The surface this antibody Fv covered was mostly helical, a patch of hydrophobic side chains mixed with charged and polar ones. It belonged to an anti-sigma factor antagonist from Bacillales. Structures and outcomes alike were computed: a predicted interface, not an assay, decided each result.

Target: MNIQVEEIGGVTIIPLEGRLDGNNAGVAEGVFLGLFAEGKGTFVFDFSELQYISSAGLRVVLVAAKKLRASKGRMICANLAEQVYDVFEMSGFTSILEIAGTKEEALAKLQAGA

Starting Fv: VH: QVQLQESGPGLVKPSETLSLTCTVSGFSVSRYGLHWVRQAPGKGLEWLGVILSLEETYYNTPFTSRLTISVDTSKNQFSLKLSSVTAADTAVYYCARFYSRYFEHWGQGTLVTVSS VL: EIVLTQSPDFQSVTPKEKVTITCRASQSVSSYLHWYQQKPDQSPKLLIKHASTLESGIPSRFSGSGSGTDFTLTINSLEAEDAATYYCQQTVNVLFTFGQGTKLEIK

Predicted starting complex, target first:
């Protein structure tokens, strides 16, 4: 998994693509943890190119949510395909995650709430 | 059809642990966000916490040191334990399933009284 | 923490009247605001989801409106069975919070 991190207006964007599963969850987690250790506190996880997520992938999202919550940071998950959204809903993740339809909507929410 | 039912002792002594079980049918406890909510007599609803798939838990701030939510997949149950209870913990306790960002299914509630 | 403040706390109402209950959030909850009805000795029942969507099986006299911070529940022609306590709830993410409740009584 190749992750091209973007910075827009103080918001760190992590694009995810293809499959987020046991084979690449460690890479995605490592990217997040590195950015978090640099002091980044406002994130968009962009799912626009992601078609599949496993329990290992869900754990990456949980790690991010827990760390940002503890540090009073924020994250929004954006552009979820229907089948990925269904996994989030069936896992209960909509209880803990802010979700937006588009990356642009997510950025607007994060920049308005700053 | 989806059903949730709370069970447990109706009376708990101060300083002890309140322990409740929610038995569910029509779905697996390994799925959904599964929540506990309480209501003190004559008071409003208070959200306590949730357990998610992968057994991750999130607790309301006043309860982070006293509350444990867990699942037993073999019995299709999830549970609440609240330690070091006082009279302020007297309430009706509800379990609920979270779906599409709201609580559509609730248990009937069970009254727990904390008294010497 | 997102505080939800309902108004009024209590209202004595006459059947067939229009009733309006408000819920104000301390910060934006977008459309993740829901209304529940609770009758004595019963669990809460979902009426309105996502600010304005009527739950299946709920009478059309109930409606919801608003977004962001200001929300309204309306009962257009009150029936005696509508005597209950009404709660708003936000579910943007944990920590979830409820409004303090609005009790409606029949005169």
């Amino acid at each position: 998994m190749n992750i091209q991190v973007e910075e827009i207006g103080g918001v760190t964007i992590i694009p995810l693509e293809g499959r987020l599963d046991g084979n690449n969850a460690g890479v995605a987690e490592g990217v997040f943890l590195g950015l978090f250790a640099e002091g980044k506190g406002t994130f968009v996880f962009d799912f626009s190119e992601l078609q599949y997520i496993s329990s290992a992938g869900l754990r990456v999202v949980l790690v991010a949510a827990k760390k940002l919550r503890a540090s009073k940071g924020r994250m929004i998950c954006a552009n979820l395909a229907e089948q990925v959204y269904d996994v989030f809903e069936m896992s209960g993740f909509t209880s803990i995650l802010e979700i937006a339809g588009t990356k642009e909507e997510a950025l607007a929410k994060l920049q308005a709430g700053a | 059809q989806v059903q949730l039912q709370e069970s447990g002792p109706g009376l708990v002594k101060p300083s002890e642990t309140l322990s409740l079980t929610c038995t569910v049918s029509g779905f697996s406890v390994s799925r959904y966000g599964l929540h506990w909510v309480r209501q003190a007599p004559g008071k409003g609803l208070e959200w306590l916490g949730v357990i998610l798939s992968l057994e991750e838990t999130y607790y309301n701030t006043p309860f982070t040191s006293r509350l444990t939510i867990s699942v037993d997949t073999s019995k299709n149950q999830f549970s609440l334990k609240l330690s070091s209870v006082t009279a302020a913990d007297t309430a009706v306790y509800y379990c609920a399933r979270f779906y599409s960002r709201y609580f559509e299914h609730w248990g009937q509630g069970t009254l727990v009284t904390v008294s010497s | 923490e997102i505080v939800l403040t309902q108004s009024p706390d209590f209202q004595s109402v006459t059947p067939k009247e229009k009733v309006t209950i408000t819920c104000r959030a301390s910060q934006s909850v977008s459309s993740y605001l829901h209304w529940y009805q609770q009758k004595p000795d019963q669990s809460p029942k979902l009426l309105i989801k996502h600010a304005s969507t009527l739950e299946s099986g709920i009478p059309s006299r109930f409606s919801g409106s608003g977004s962001g911070t200001d929300f309204t529940l309306t009962i257009n022609s009150l029936e005696a069975e509508d005597a209950a306590t009404y709660y708003c709830q936000q579910t943007v993410n944990v920590l979830f919070t409820f409004g303090q409740g609005t009790k409606l009584e029949i005169k």

HC and LC mark the binder's heavy and light chains, and unmarked residues are the target's. Numbering is sequential along each chain. The starting Fv served as the first lead.

## Mutant 1

HC S53H with HC Y58V scored far below the current lead. HC Ser53 in CDR-H2 had shared a backbone hydrogen bond with Ser91, while HC Tyr58 lay against Arg69 and Ile96. The mutant could not be placed reliably, so crowding at one site and lost packing at the other remained guesses.

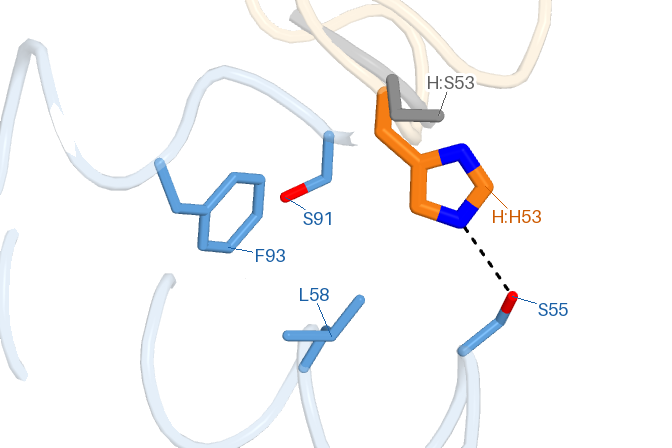
HC S53H is shown near Ser55, Leu58, Ser91 and Phe93, with the old side chain gray, the new one orange and target residues blue. The close-ups each come from a single predicted structure, whose polar contacts are dashed; the discussion ignores those that don't recur across predictions.

## Mutant 2

The calculation disfavored HC S53E paired with LC F96Y. The pair put a charge where HC Ser53 had met Ser91 and added a hydroxyl to the CDR-L3 ring touching Ser95. Burying either group may have been costly, but the modelled complex was too uncertain to tell.

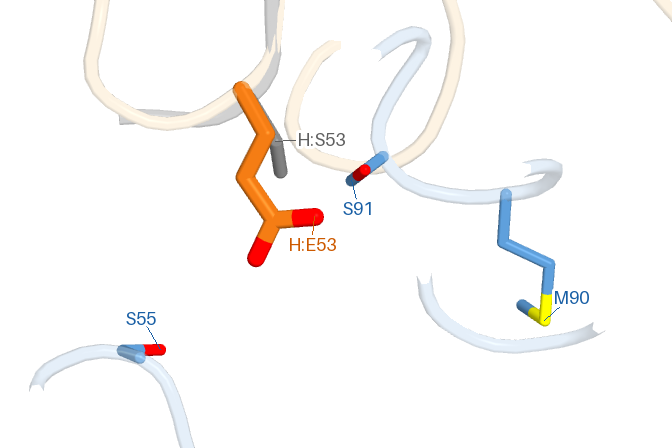
HC S53E is shown with Ser55, Met90 and Ser91.

## Mutant 3

HC R101Y and LC S30N together came out behind in the prediction. HC Arg101 in CDR-H3 had hydrogen-bonded to the backbone of Thr94 and Leu97, whereas LC Ser30 in CDR-L1 had no consistent partner. Losing the arginine was the likelier cause, though no dependable structure emerged.

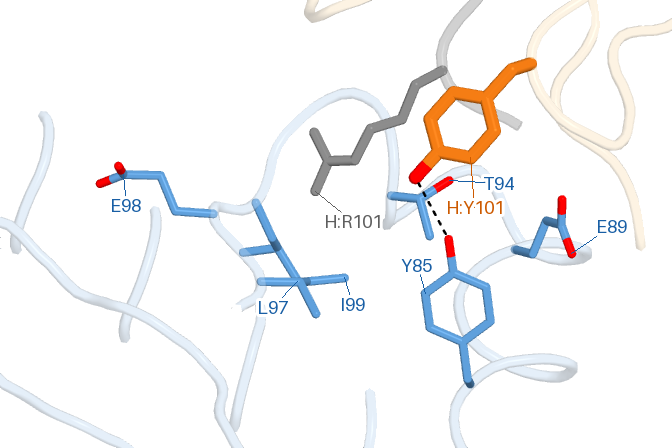
HC R101Y appears beside Glu89, Thr94 and Leu97.

## Mutant 4

Two CDR-H1 edits, HC R31I and HC Y32W, were favored by the calculation and carried forward. HC Arg31 had only grazed Met90, but isoleucine packed against it. HC Trp32 also rested on Met90, without the tyrosine's backbone hydrogen bond. Elsewhere, HC Leu54 reached Leu62 and HC Tyr99 bonded to Asp86, while HC Arg101 stopped packing against Thr94. A more hydrophobic cover plausibly suited the methionine, although neither edit was tested alone.

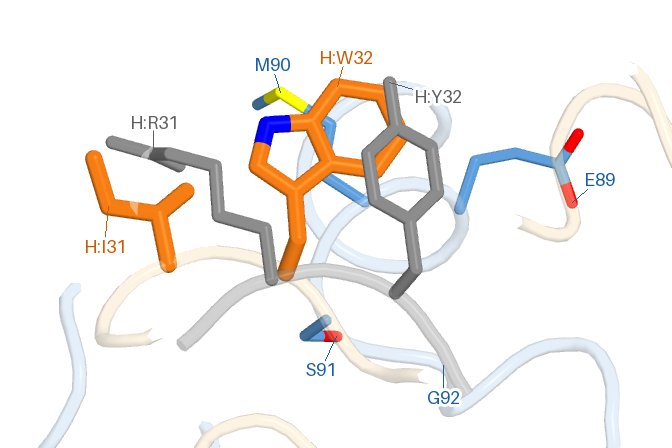
HC R31I and HC Y32W are drawn with Glu89, Met90, Ser91 and Gly92.

## Mutant 5

On its own, HC Y58Q scored below the current lead. Glutamine still touched Ile96 but gave up the tyrosine's contact with Arg69. A broad aromatic ring probably covered this surface better than a flexible polar amide.

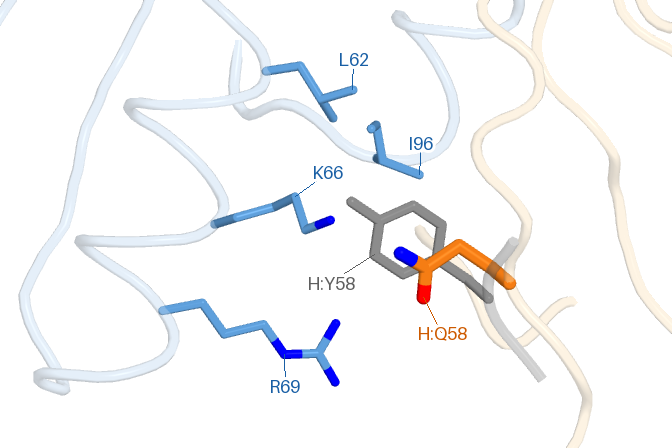
HC Y58Q is shown near Lys66, Arg69 and Ile96.

## Mutant 6

HC G33A came out ahead in the prediction and joined the current lead. This CDR-H1 position made the same backbone hydrogen bond with Met90 before and after. HC Arg101 regained its packing against Thr94, and LC Val94 slipped off Ile96. Those shifts did not clearly explain the gain; alanine may have steadied the loop by restricting its backbone.

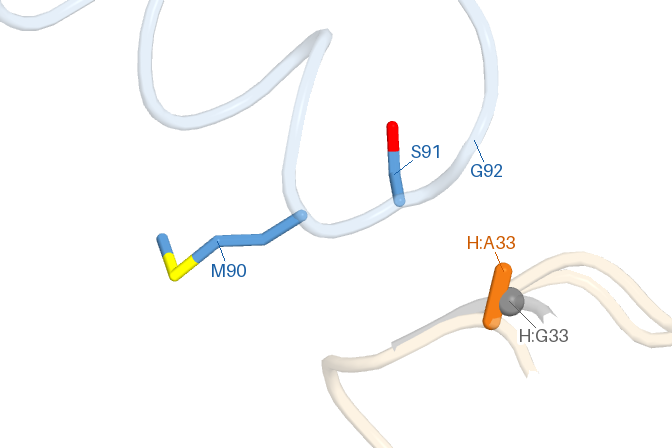
HC G33A appears with Met90, Ser91 and Gly92.

## Mutant 7

Combining HC W32Y with HC Y99D was strongly disfavored by the calculation. The restored HC Tyr32 still met Met90. In CDR-H3, however, HC Tyr99 had bonded to Asp86 and covered Glu89 and Met90, and aspartate held none of these contacts. Removing the ring and placing a negative charge near two acidic residues probably accounted for much of the drop.

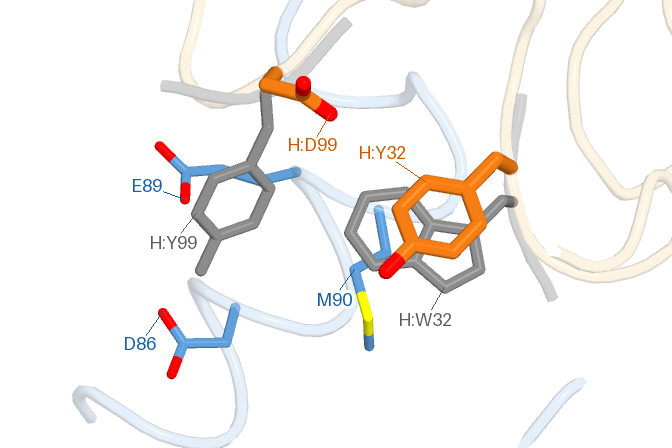
HC Y99D and HC W32Y are shown with Asp86, Glu89 and Met90.

## Mutant 8

HC E56L plus HC Y58W came out far behind in the prediction. HC Glu56 in CDR-H2 had lain along Leu62 and Lys66, forming a salt bridge with the lysine, and HC Tyr58 had touched Ile96. Leucine could not supply that charge, and tryptophan may have been too bulky, but the mutant's placement was unreliable.

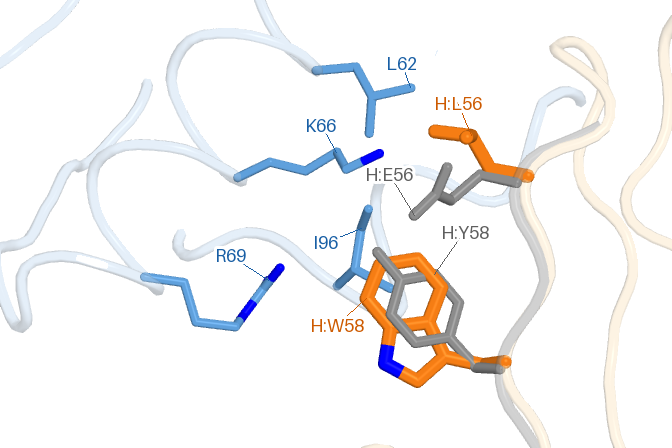
HC E56L and HC Y58W are overlaid on the current lead's pose, near Leu62, Lys66, Arg69 and Ile96.

## Mutant 9

With HC S53H and HC E56Y, the Fv scored far below the current lead. HC His53 left Ser91, bonding to the backbone of Ser55 and Arg59 and packing along their helix, while HC Leu54 lost Leu58 and Arg59. HC Tyr56 still touched Leu62 and Lys66 but formed no salt bridge. The new contacts apparently did not repay those they displaced.

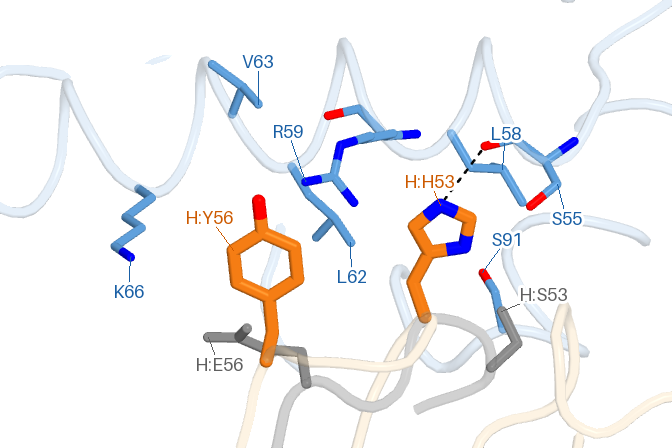
HC S53H and HC E56Y are drawn with Ser55, Arg59, Leu62, Lys66 and Ser91.

## Mutant 10

The calculation favored HC F98H with LC V94H, and both edits were kept. In CDR-H3, HC Phe98 had only brushed Glu89 and Ser95, whereas histidine settled against Gly92. In CDR-L3, LC His94 packed against Ile96, replacing the valine's backbone bond with Ser95. HC Ser100 engaged Glu89 more fully, although HC Arg101 and LC Phe96 lost some packing. The gain may have come from this wider rearrangement and could not be assigned to either histidine.

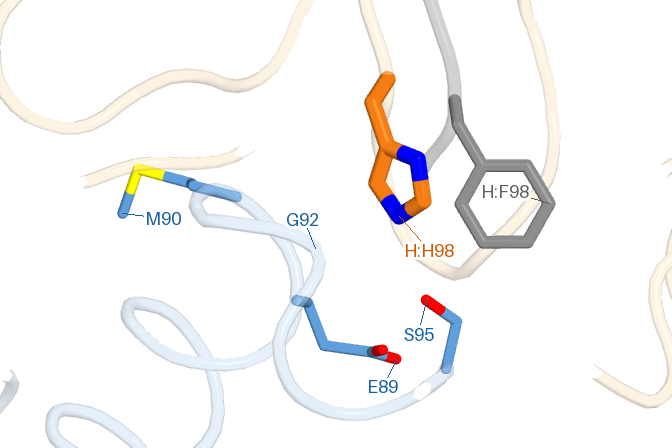
HC F98H is shown among Glu89, Met90, Gly92 and Ser95.

## Mutant 11

LC N93Q scored level with the current lead and was not adopted. Both amides merely skimmed Ser95, so an extra methylene at this edge of CDR-L3 seemed to matter little.

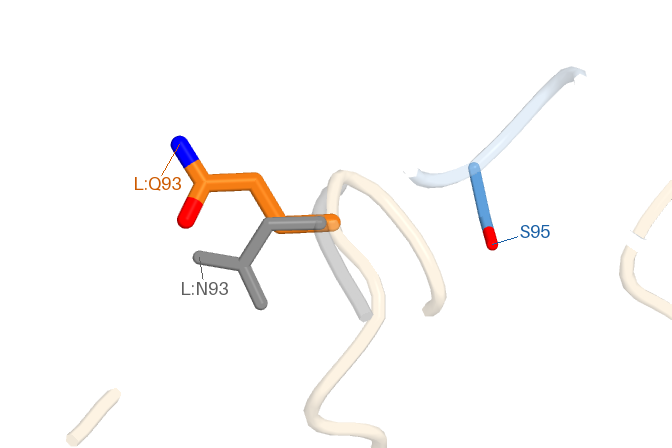
LC N93Q appears beside Ser95.

## Mutant 12

HC L52T together with HC S100G fell far behind in the prediction. HC Leu52 in CDR-H2 had spanned Gly92, Phe93 and Ile96, but the shorter, more polar threonine reached only Phe93. HC Gly100 kept the backbone bond with Glu89 and added one to Thr94, yet lost the serine's side-chain bond and packing with Glu89. Either loss could have mattered.

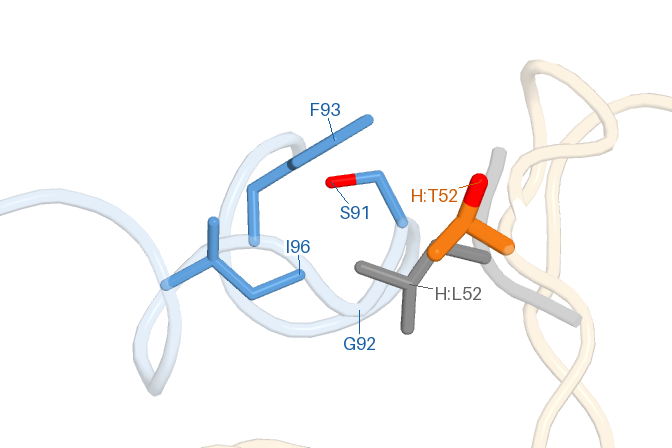
HC L52T is drawn with Gly92, Phe93 and Ile96.

## Mutant 13

The calculation strongly disfavored HC H98K with HC Y99N. HC Lys98 traded contact with Gly92 for a salt bridge to Glu89 and hydrogen bonds to Thr94 and Ser95. HC Asn99, however, hardly reached Glu89 and lost Asp86 and Met90, while HC Ser100 loosened its hold on Glu89. The added polar bonds seemingly could not make up for the missing ring.

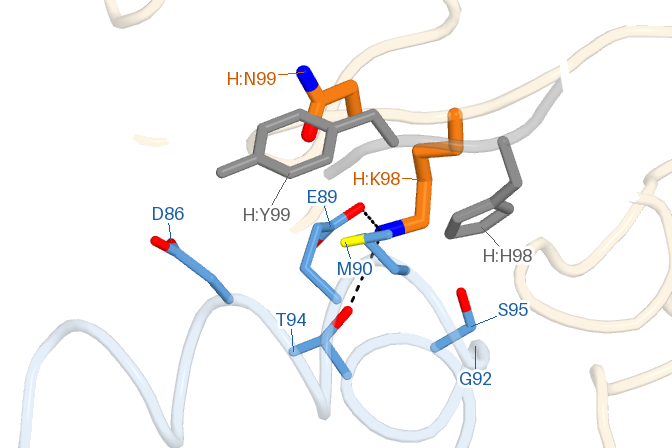
HC H98K and HC Y99N are shown with Asp86, Glu89, Met90, Thr94 and Ser95.

## Mutant 14

HC E56W combined with HC H98S scored below the current lead. Tryptophan covered Leu62 and Lys66 at the expense of the salt bridge, and HC Ser98 left Gly92, making only faint contact with Glu89 and Met90. HC Glu55 paired with Arg59, but HC Ser53 lost Ser91 and HC Leu54 lost Leu58. The disturbance of CDR-H2 was a plausible cause.

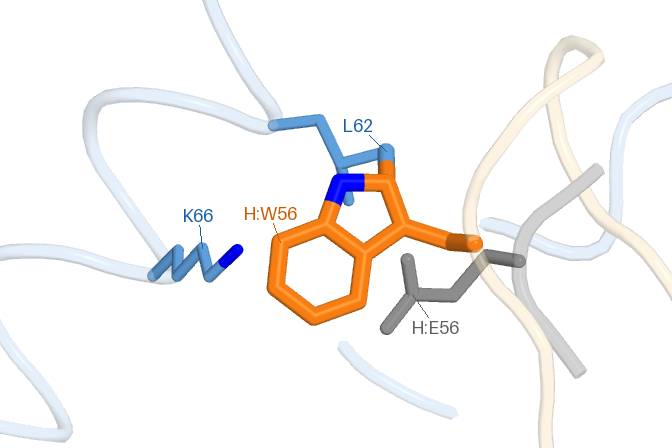
HC E56W appears with Leu62 and Lys66.

## Mutant 15

HC I31V and HC A33Y came out far behind in the prediction. Both original residues had engaged Met90, HC Ile31 by packing and HC Ala33 through its backbone. Tyrosine may not have fitted where the two main chains ran so close, though no trustworthy pose was available to confirm it.

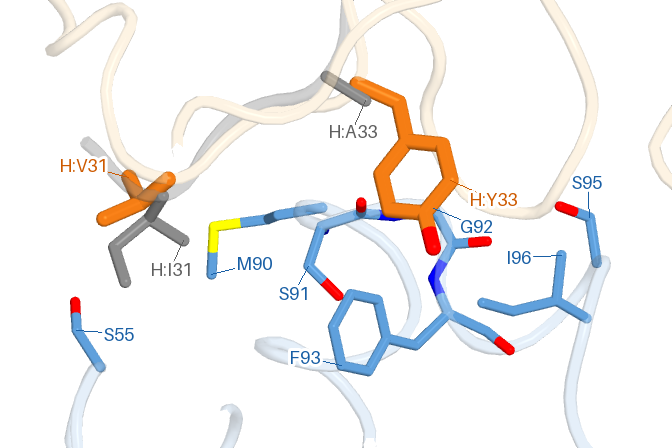
HC I31V and HC A33Y are superimposed on the current lead's pose, near Met90, Ser91 and Gly92.

## Mutant 16

HC H98G was neither favored nor disfavored by the calculation, so the current lead stood. Glycine lost Gly92 and scarcely touched Met90, while HC Arg101 packed against Thr94 and LC His94 gained a backbone bond with Ser95. The HC His98 side chain thus looked dispensable, perhaps because its neighbors compensated.

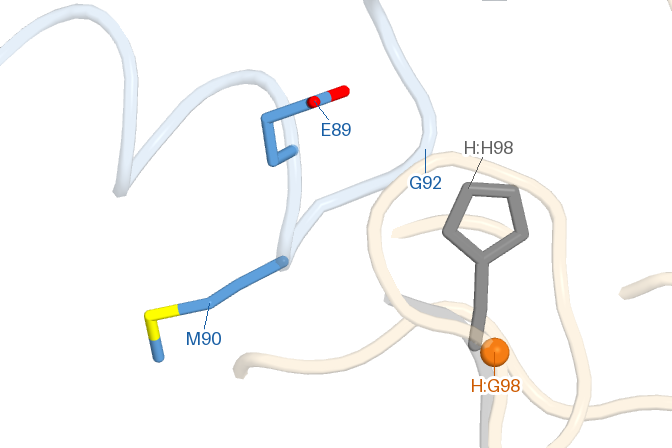
HC H98G is shown near Glu89, Met90 and Gly92.

## Mutant 17

The single edit HC Y99R scored below the current lead. Arginine formed a salt bridge with Asp86 but lacked the tyrosine's packing across Asp86, Glu89 and Met90. HC Ile31 also lost Met90. Complementary charge appeared to be worth less here than aromatic coverage.

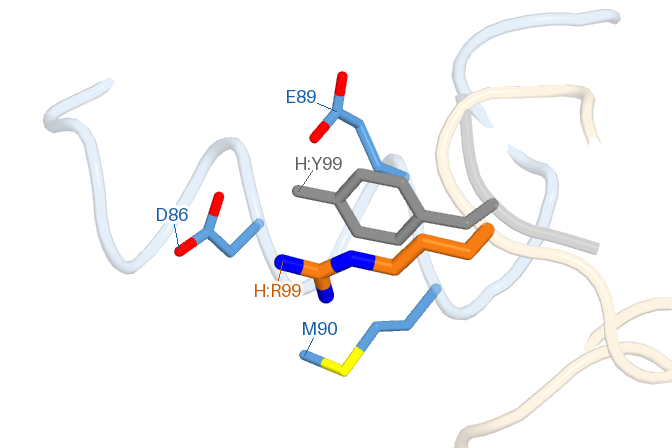
HC Y99R is drawn with Asp86, Glu89 and Met90.

## Mutant 18

HC E56R was heavily disfavored by the calculation. It replaced the glutamate paired with Lys66 by a positive side chain. Repulsion in place of a salt bridge was the natural inference, although the resulting complex was too uncertain to inspect.

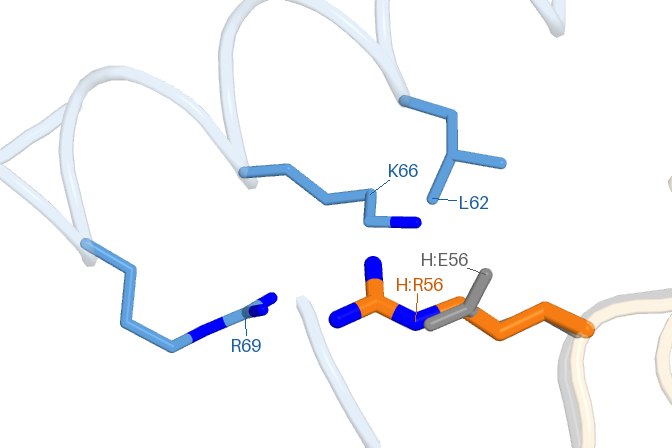
HC E56R is laid onto the current lead's pose, beside Leu62, Lys66 and Arg69.

## What the predictions favored

Mutant 10 was the best design overall and scored far above the starting Fv. It carried HC R31I, HC Y32W, HC G33A, HC F98H and LC V94H.

Its sequence: VH: QVQLQESGPGLVKPSETLSLTCTVSGFSVSIWALHWVRQAPGKGLEWLGVILSLEETYYNTPFTSRLTISVDTSKNQFSLKLSSVTAADTAVYYCARHYSRYFEHWGQGTLVTVSS VL: EIVLTQSPDFQSVTPKEKVTITCRASQSVSSYLHWYQQKPDQSPKLLIKHASTLESGIPSRFSGSGSGTDFTLTINSLEAEDAATYYCQQTVNHLFTFGQGTKLEIK

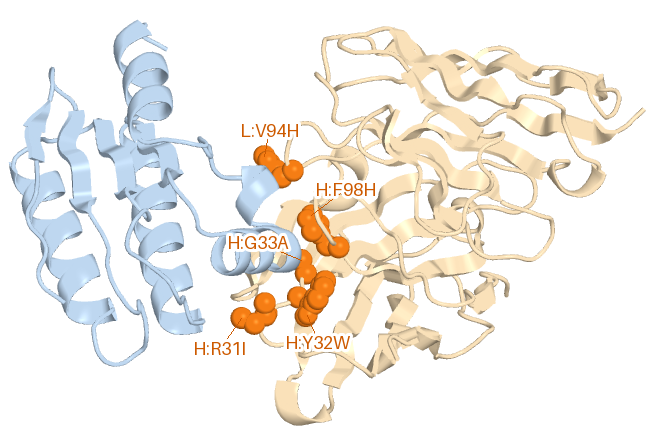
The whole complex is shown with the target pale blue, the binder pale orange and side chains that differ from the start as orange spheres.

The predictions favored a binder that followed the target from Glu89 to Ile96 with backbone hydrogen bonds and close packing. Around Met90, that meant hydrophobic HC Ile31 and HC Trp32 beside a small HC Ala33. In CDR-H2, HC Leu52 and HC Leu54 covered the nonpolar surface around Phe93, with a compact HC Ser53 against Ser91. HC Ser100 and HC Arg101 supplied hydrogen bonds to Glu89 and Thr94, and LC His94 rested on Ile96.

Single edits gave the clearest preferences: alanine over glycine at HC 33, an acid at HC 56 facing Lys66, and aromatic tyrosines at HC 58 and HC 99. HC 98 tolerated glycine, and LC 93 tolerated glutamine.

The calculation disfavored every mutant that removed the HC 56 acid or replaced either of those tyrosines, even when new contacts formed. Paired edits also argued, less directly, against bulky residues at HC 33 or HC 53, trimming HC Leu52 or HC Ser100, and replacing HC Arg101.